# Design review: an antibody Fv against a bAvd-like domain-containing protein

Target, a bAvd-like domain-containing protein from the Patescibacteria group: MISKEKEAYQYWQTLHQNFPKIARFGIGQKIEQSFLSVLELTFTASYLPPEQKVILLGKTISRLDILKFFTQLAWEDKLIPTAKYAELSQKLEEIGRMLGGWRKGLLQKKTPPR

Starting Fv: VH: QVQLQESGPGLVKPSETLSLTCTVSGFSVSFAMLHWVRQAPGKGLEWLGVIMPGGVTRYNTPFTSRLTISVDTSKNQFSLKLSSVTAADTAVYYCARMESSGLDHWGQGTLVTVSS VL: EIVLTQSPDFQSVTPKEKVTITCRASQSVRSYLHWYQQKPDQSPKLLIKHASTLVSGIPSRFSGSGSGTDFTLTINSLEAEDAATYYCQQSYSSHLTFGQGTKLEIK

Predicted structure:
Amino acid sequence: MISKEKEAYQYWQTLHQNFPKIARFGIGQKIEQSFLSVLELTFTASYLPPEQKVILLGKTISRLDILKFFTQLAWEDKLIPTAKYAELSQKLEEIGRMLGGWRKGLLQKKTPPR
Amino acid sequence: QVQLQESGPGLVKPSETLSLTCTVSGFSVSFAMLHWVRQAPGKGLEWLGVIMPGGVTRYNTPFTSRLTISVDTSKNQFSLKLSSVTAADTAVYYCARMESSGLDHWGQGTLVTVSS
Amino acid sequence: EIVLTQSPDFQSVTPKEKVTITCRASQSVRSYLHWYQQKPDQSPKLLIKHASTLVSGIPSRFSGSGSGTDFTLTINSLEAEDAATYYCQQSYSSHLTFGQGTKLEIK
Repeated sequence: MISKEKEAYQYWQTLHQNFPKIARFGIGQKIEQSFLSVLELTFTASYLPPEQKVILLGKTISRLDILKFFTQLAWEDKLIPTAKYAELSQKLEEIGRMLGGWRKGLLQKKTPPR
Repeated sequence: QVQLQESGPGLVKPSETLSLTCTVSGFSVSFAMLHWVRQAPGKGLEWLGVIMPGGVTRYNTPFTSRLTISVDTSKNQFSLKLSSVTAADTAVYYCARMESSGLDHWGQGTLVTVSS
Repeated sequence: EIVLTQSPDFQSVTPKEKVTITCRASQSVRSYLHWYQQKPDQSPKLLIKHASTLVSGIPSRFSGSGSGTDFTLTINSLEAEDAATYYCQQSYSSHLTFGQGTKLEIK
């Protein structure tokens, strides 16, 4: 889980370093902060009891969606070339599936008896 | 290997919705940049739009109000819907994949005629 | 929108001669410029990607050059099978565009 987030973050850093100065400290900084939040929330969730883990994973998924939105804006503004945005998007989609699967698995273990 | 195949009705009435499906094999629609491009008879290539991994779309400006591109991962297909068609929408429609920087694989194309 | 303007629109050429087709972008596309060949009643075929990279299976008589705003497709020794329409296309912006096309005929 977290190794895939680290890999995506490292890929993002190769893109961020090429941003023009104003954008690097503008939308680039927002993307950076959102990536680090996803990493932090995922790391923290690994240490929580199941009930609290489910809640934090929900927040992590929401933060990932905000990250996707900002990367889309950067692509539309020509800060990320189309092929590189596609690769970043593929990495973020995989992270989303893994976080969603983790949360779903925890919710299924909490299903009441019938 | 990698193949793309367009399918759909060849004749559409004015004011109705043109609907096409592209069936893909050799890779997953979930991990690809997938485009629709059209060519009116005797004219050049016109880019319609793209769907990215994760479902983000981008449409050519004249089509933003009429065009929808979507993906069906369970069938490994993606589709085009173009509403409120006129004779000006008569064209050969292509689906295509972009890998790295070019449209490297194209469907065979399907002619769609808009006529009463 | 990034406009791509090809020159010439049409050219009639003698076999075995060198042919040059140009594509000019309204703003820099860096090296995100690609070339396609389309024969009548066929799908376009990618020839050159990323300004100058020859696609596997394309004859070495085809080459591409340029960056920024000015790009060139060259056919070093034209063959009869090269009669087709040629398009440039940019993928720099999220809004892809094609050039208007260049039709080559054999004399």

The site was a mostly helical stretch of the target, with Gln72 and Trp75 on one side of a loop bearing Lys78 and Pro81, and Thr82 through Gln90 on the other. VH covered the helical surfaces, while VL met the loop, Trp75 and Thr82. Binder residues are marked VH or VL, and numbering is sequential along each chain.

All structures and binding outcomes here were computed, and none came from an assay. Each step was compared with its parent, the best design up to that point.

## 1. VL Y32T and VL Y92F

VL Tyr32 had rested on target Pro81, and VL Tyr92 on Lys78. With both replaced, the modelled interaction got weaker. The variant could not be placed reliably, so its contacts were unknown, though threonine may have been too short to cover the proline.

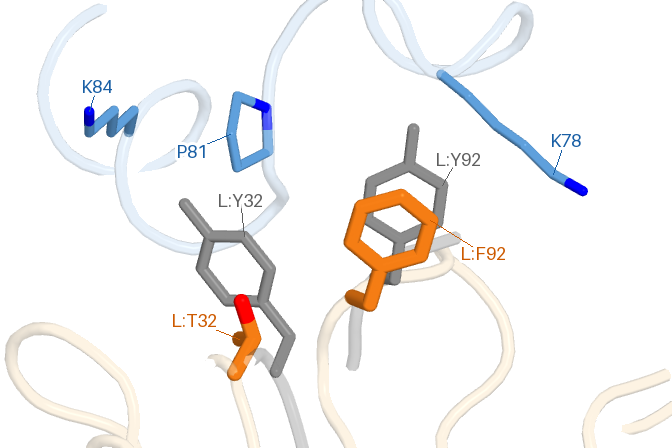
VL Y92F and Y32T near target Lys78, Pro81 and Lys84, with old side chains gray, new ones orange and target residues blue. These views use one predicted model apiece and draw its polar contacts as dashes; some don't hold up in repeat predictions, and the text doesn't count them.

## 2. VH M33N and VH V56Y

VH Met33 had lain across target Thr82, Ala83 and Ala86, while VH Val56 met Gln72. This variant was predicted to bind more weakly. No dependable structure emerged, and either a polar amide against the alanines or added bulk at VH 56 could have been responsible.

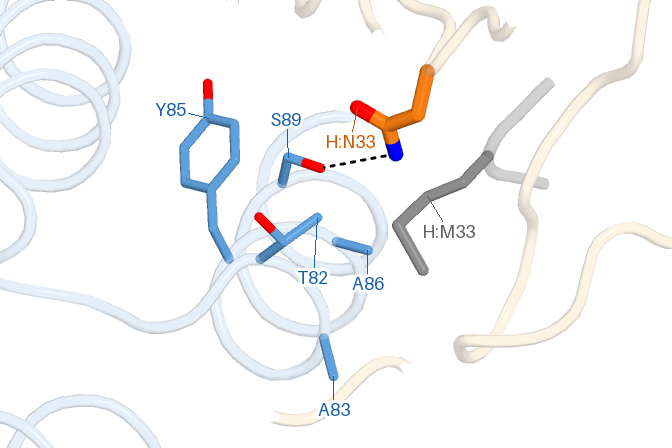
VH M33N beside target Thr82, Ala83 and Ala86.

## 3. VH P53L and VL Y32F

VH Pro53 had sat against target Ala86, Ser89 and Gln90, and VL Tyr32 against Pro81. Predicted binding weakened. The binding geometry was uncertain, but leucine may have altered a loop shape that proline's rigid ring had maintained.

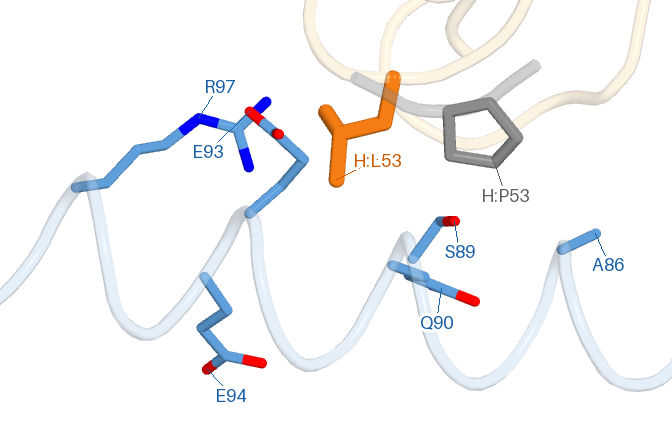
VH P53L, overlaid on the parent's pose, near target Ala86, Ser89 and Gln90.

## 4. VH G54A and VL S94R

VH Gly54 had only grazed target Glu93, whereas VL Ser94 lay against Trp75. The pair weakened the modelled interaction. Without a trustworthy pose, crowding of the tryptophan by the long arginine remained only a possibility.

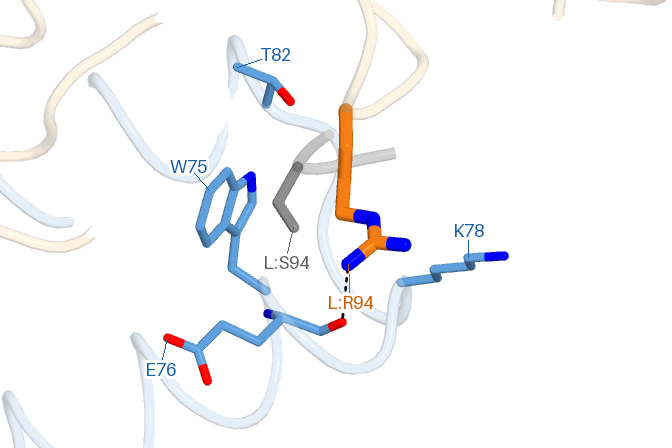
VL S94R with target Trp75, Glu76, Lys78 and Thr82.

## 5. VH F31R and VL S91D

VH Phe31 had leaned on target Gln90, and the backbone of VL Ser91 had hydrogen-bonded to Thr82. The variant was predicted to bind more tightly and became the parent.

VH Arg31 made a backbone hydrogen bond to Gln90, and VL Asp91 kept the one to Thr82. VL Tyr92 also reached Pro81, while VH Pro53 lost Ala86. A polar residue may have suited the surroundings of Gln90 better than phenylalanine, but neither mutation was tested alone.

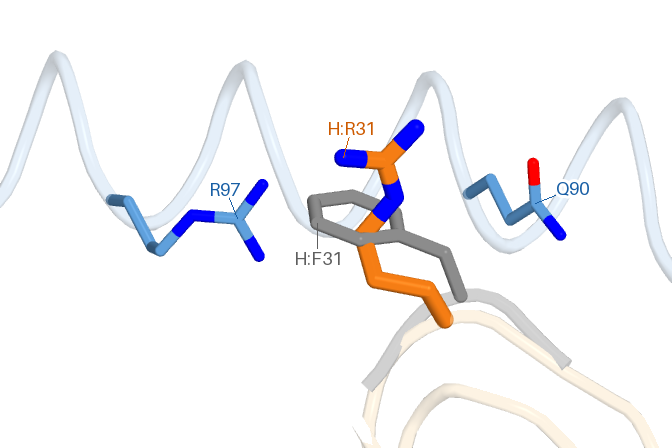
VH F31R near target Gln90 and Arg97.

## 6. VH R31Q and VH M33A

In the parent, VH Arg31 had bonded to target Gln90 through its backbone, and VH Met33 had contacted Ala86. The modelled interaction got much stronger, and both mutations were carried forward.

VH Gln31 and Ala33 only brushed those partners. Elsewhere, VH Val50 now met Trp75, and VH Met98 met Thr82 and Ala83. VL Tyr92 left Pro81, and VL Asp91 lost a hydrogen bond to Thr82, though one linked their backbones. Trimming the methionine plausibly let its neighbours settle onto the helix, although the glutamine may also have contributed.

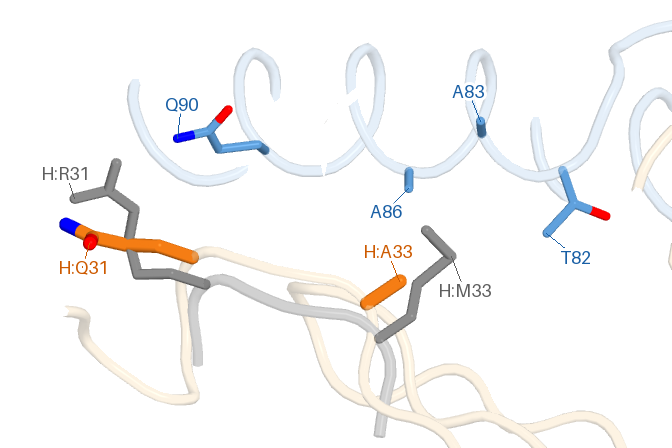
VH M33A and R31Q with target Thr82, Ala83, Ala86 and Gln90.

## 7. VH M52W and VL D91K

VH Met52 had nestled among target Trp75, Tyr85 and Ala86, and VL Asp91 had been linked to Thr82 backbone to backbone. Predicted binding became much weaker. No reliable pose was found. A rigid indole may not have fitted where flexible methionine did, and the charge reversal could have added to the cost.

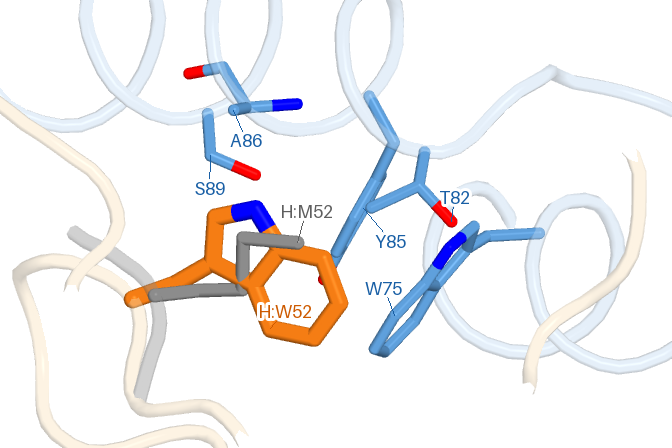
VH M52W, superimposed on the parent's pose, among target Trp75, Tyr85 and Ala86.

## 8. VL Y32V and VL S94I

VL Tyr32 had covered target Pro81 and Lys84, and VL Ser94 had adjoined Trp75. The variant was predicted to bind far more weakly. Its placement was unresolved, but valine probably offered too little surface to replace the ring, and isoleucine may have crowded the tryptophan.

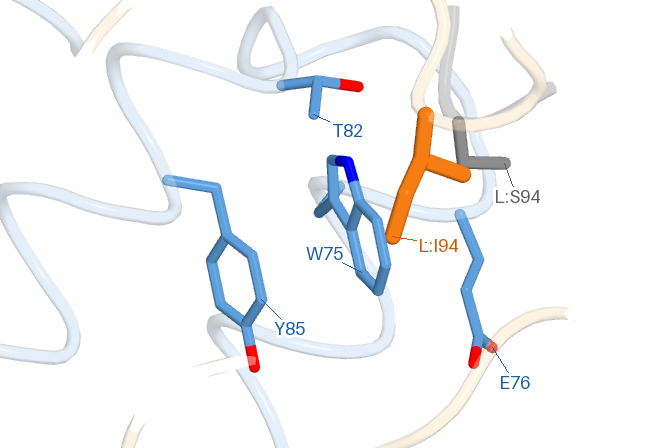
VL S94I, laid onto the parent's pose, near target Trp75, Glu76, Thr82 and Tyr85.

## 9. VH R58G and VL L96W

VH Arg58 had lain against target Trp75, and VL Leu96 against Thr82. The modelled interaction weakened sharply. VH Gly58 hardly reached Trp75, VL Trp96 still met Thr82, and VL Gln27 lost its hydrogen bond to Lys78. Uncovering the target's indole and adding bulk at Thr82 were both plausible causes.

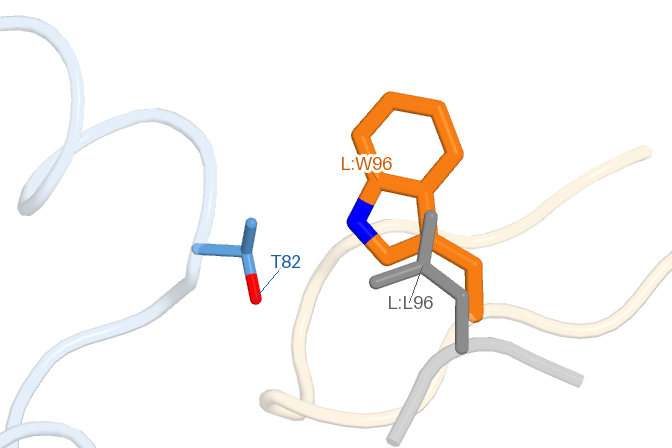
VL L96W beside target Thr82.

## 10. VL R30H and VL S94G

VL Arg30 had skimmed target Asn18, while VL Ser94 contacted Trp75. Weaker binding was predicted.

VL His30 had no consistent partner, and VL Gly94 made only slight contact with Trp75 and Thr82. Target Thr82 gained VH Met52 but lost VL Leu96 and its backbone bond with VL Asp91, and the VL Gln27 bond to Lys78 also disappeared. Glycine's flexibility may have loosened CDR-L3.

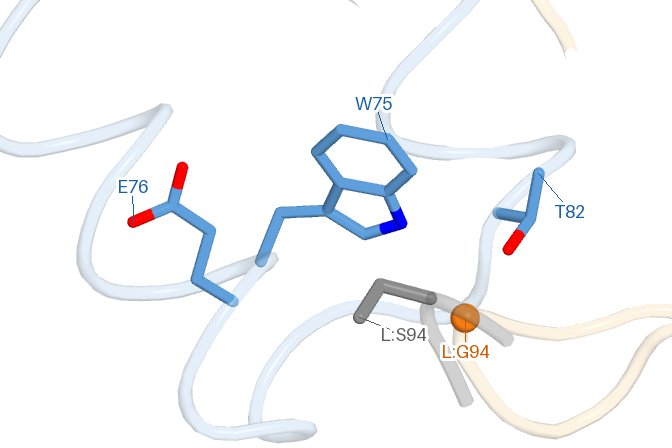
VL S94G with target Trp75, Glu76 and Thr82.

## 11. VH R58K and VH S100N

VH Arg58 had flanked target Trp75, and VH Ser100 had lightly touched Ala83 and Glu87. Predicted binding was essentially unchanged, and the parent was retained. Both new residues kept the old contacts, suggesting that lysine's long hydrocarbon stem could cover the indole much as arginine's did.

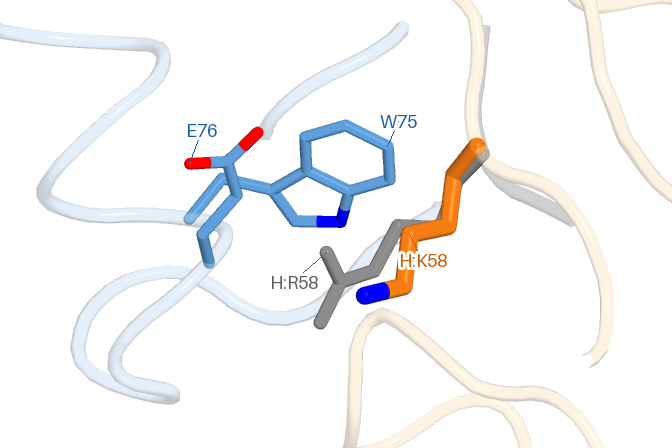
VH R58K next to target Trp75 and Glu76.

## 12. VH Q31Y and VL S94T

VH Gln31 had just reached target Gln90, and VL Ser94 had rested on Trp75. The modelled interaction got weaker.

VH Tyr31 nevertheless spread over Gln90, Glu93, Glu94 and Arg97, hydrogen-bonding to the last. VL Thr94 touched Trp75 and Glu76, and VH Arg58 formed a salt bridge with Glu76. However, VH Val50 left Trp75, and both VL Gln27 and VL Ser93 lost Lys78. The added contacts apparently did not repay these losses.

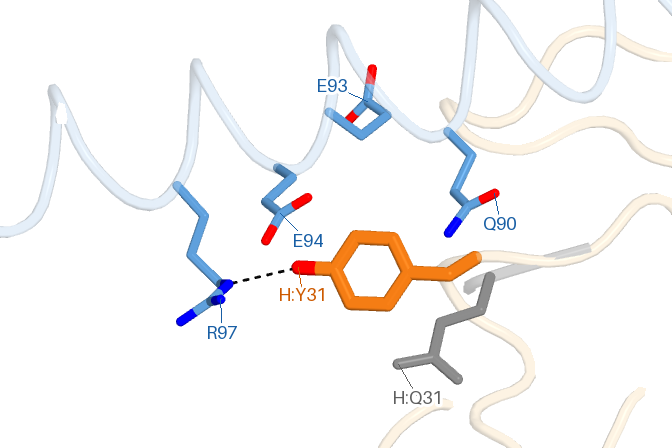
VH Q31Y with target Gln90, Glu93, Glu94 and Arg97.

## 13. VL S93G and VL S94D

VL Ser93 had contacted target Lys78 and bonded through its backbone to Thr82, with VL Ser94 beside Trp75. The variant was predicted to bind more weakly.

VL Gly93 kept the backbone bond and VL Asp94 stayed on Trp75, but Lys78 lost its contacts with VL 93 and VL Gln27, and VH Val50 slipped off Trp75. A looser loop, or a carboxylate near target Glu76, might have explained this.

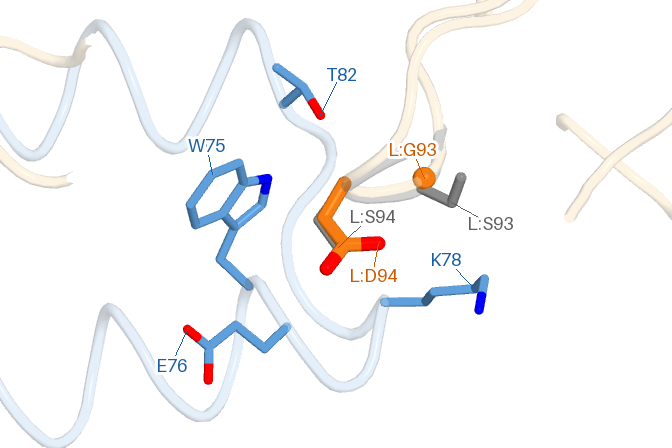
VL S94D and S93G near target Trp75, Glu76, Lys78 and Thr82.

## 14. VH S101A and VL H95E

VH Ser101 had made marginal contact with target Ala83, and VL His95 had no lasting contact with the target. The modelled interaction got stronger, and this variant became the parent. VH Ala101 remained marginal and VL Glu95 found no steady partner, so the contacts did not explain the gain.

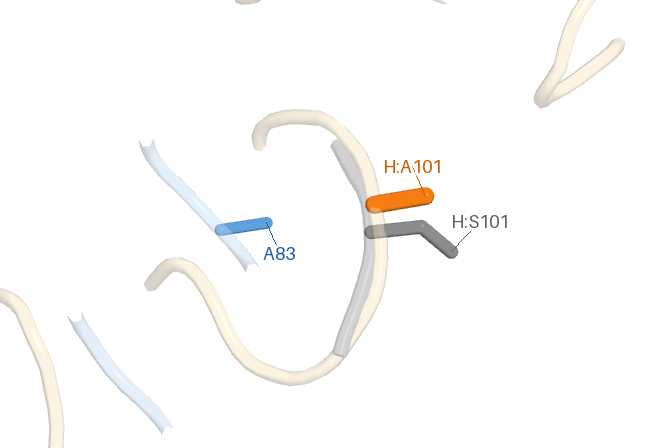
VH S101A beside target Ala83.

## 15. VH P53H and VH S100V

VH Pro53 had sat on target Ser89 and Gln90, while VH Ser100 grazed Ala83. Much weaker binding was predicted.

VH His53 kept the proline's partners and added Ala86, hydrogen-bonding to its backbone. VH Val100 stayed peripheral, and VL Tyr92 lost Lys78. These contacts hardly accounted for so large a drop, which may have reflected the loss of proline's restraint on CDR-H2.

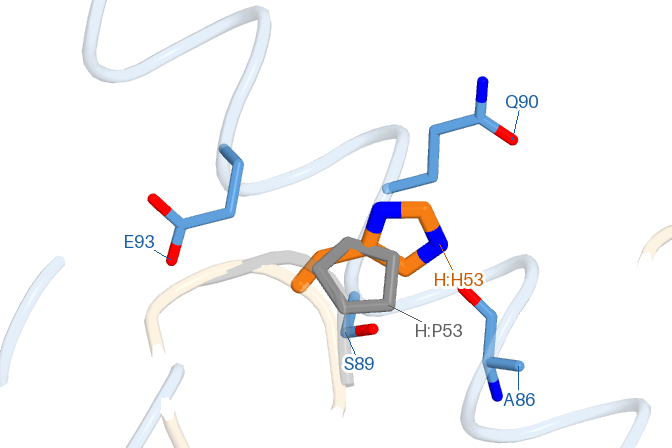
VH P53H with target Ala86, Ser89, Gln90 and Glu93.

## 16. VH Q31H and VH M52W

VH Gln31 had brushed target Gln90, and VH Met52 had bridged Trp75, Tyr85 and Ala86. The modelled interaction got far weaker.

VH His31 hydrogen-bonded to Arg97, and VH Trp52 added Thr82 to the methionine's partners. VH Glu99 gained a backbone bond to Gln90, and VL Tyr32 reached Ala83. Yet VH Pro53 moved from Ser89 and Gln90 to Glu93, and VH Val50 lost Trp75. The bulky indole, shared with step 7, probably shifted the fit.

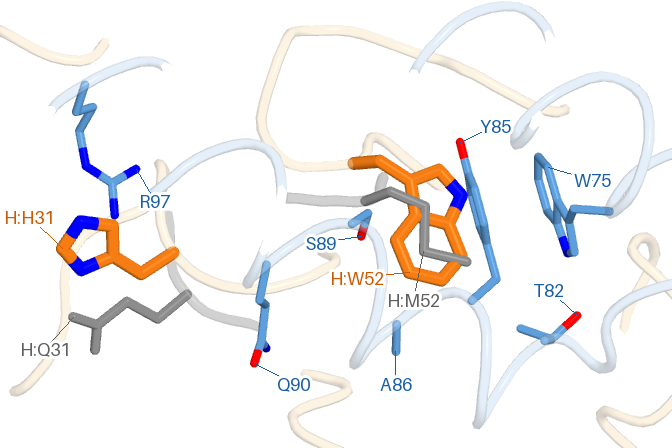
VH M52W and Q31H among target Trp75, Thr82, Tyr85, Ala86, Gln90 and Arg97.

## The best design and what the predictions favored

The design from step 14 ranked highest and was predicted to bind far more tightly than the start. It carried VH F31Q, M33A and S101A with VL S91D and H95E.

Final Fv: VH: QVQLQESGPGLVKPSETLSLTCTVSGFSVSQAALHWVRQAPGKGLEWLGVIMPGGVTRYNTPFTSRLTISVDTSKNQFSLKLSSVTAADTAVYYCARMESAGLDHWGQGTLVTVSS VL: EIVLTQSPDFQSVTPKEKVTITCRASQSVRSYLHWYQQKPDQSPKLLIKHASTLVSGIPSRFSGSGSGTDFTLTINSLEAEDAATYYCQQDYSSELTFGQGTKLEIK

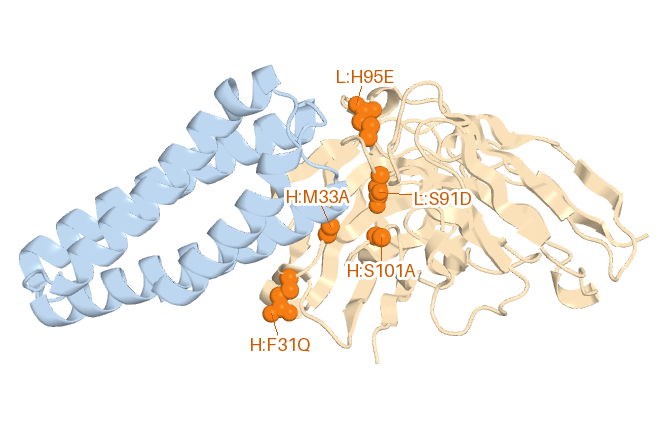
The final complex, with the target pale blue, the binder pale orange and side chains that differ from the start as orange spheres.

Because mutations came in pairs, preferences at single positions were inferred. Around target Trp75, the predictions favored VH Val50, a flexible methionine at VH 52, a long arginine or lysine at VH 58, and serine at VL 94, where every variant with a replacement fared worse. Along the helix from Thr82 to Gln90, they favored a small residue at VH 33, proline at VH 53, and aliphatic packing from VH Met98 and VL Leu96.

Around the target's loop, the preferred arrangement had VL Tyr32 over Pro81 and Lys84, and VL Gln27, Tyr92 and Ser93 at Lys78, with backbone hydrogen bonds from VL 91 and 93 to Thr82. The predictions argued against tryptophan at VH 52 or VL 96, glycine at VH 58, VL 93 or VL 94, and reaching toward Arg97 at the expense of the fit around Trp75 and Lys78.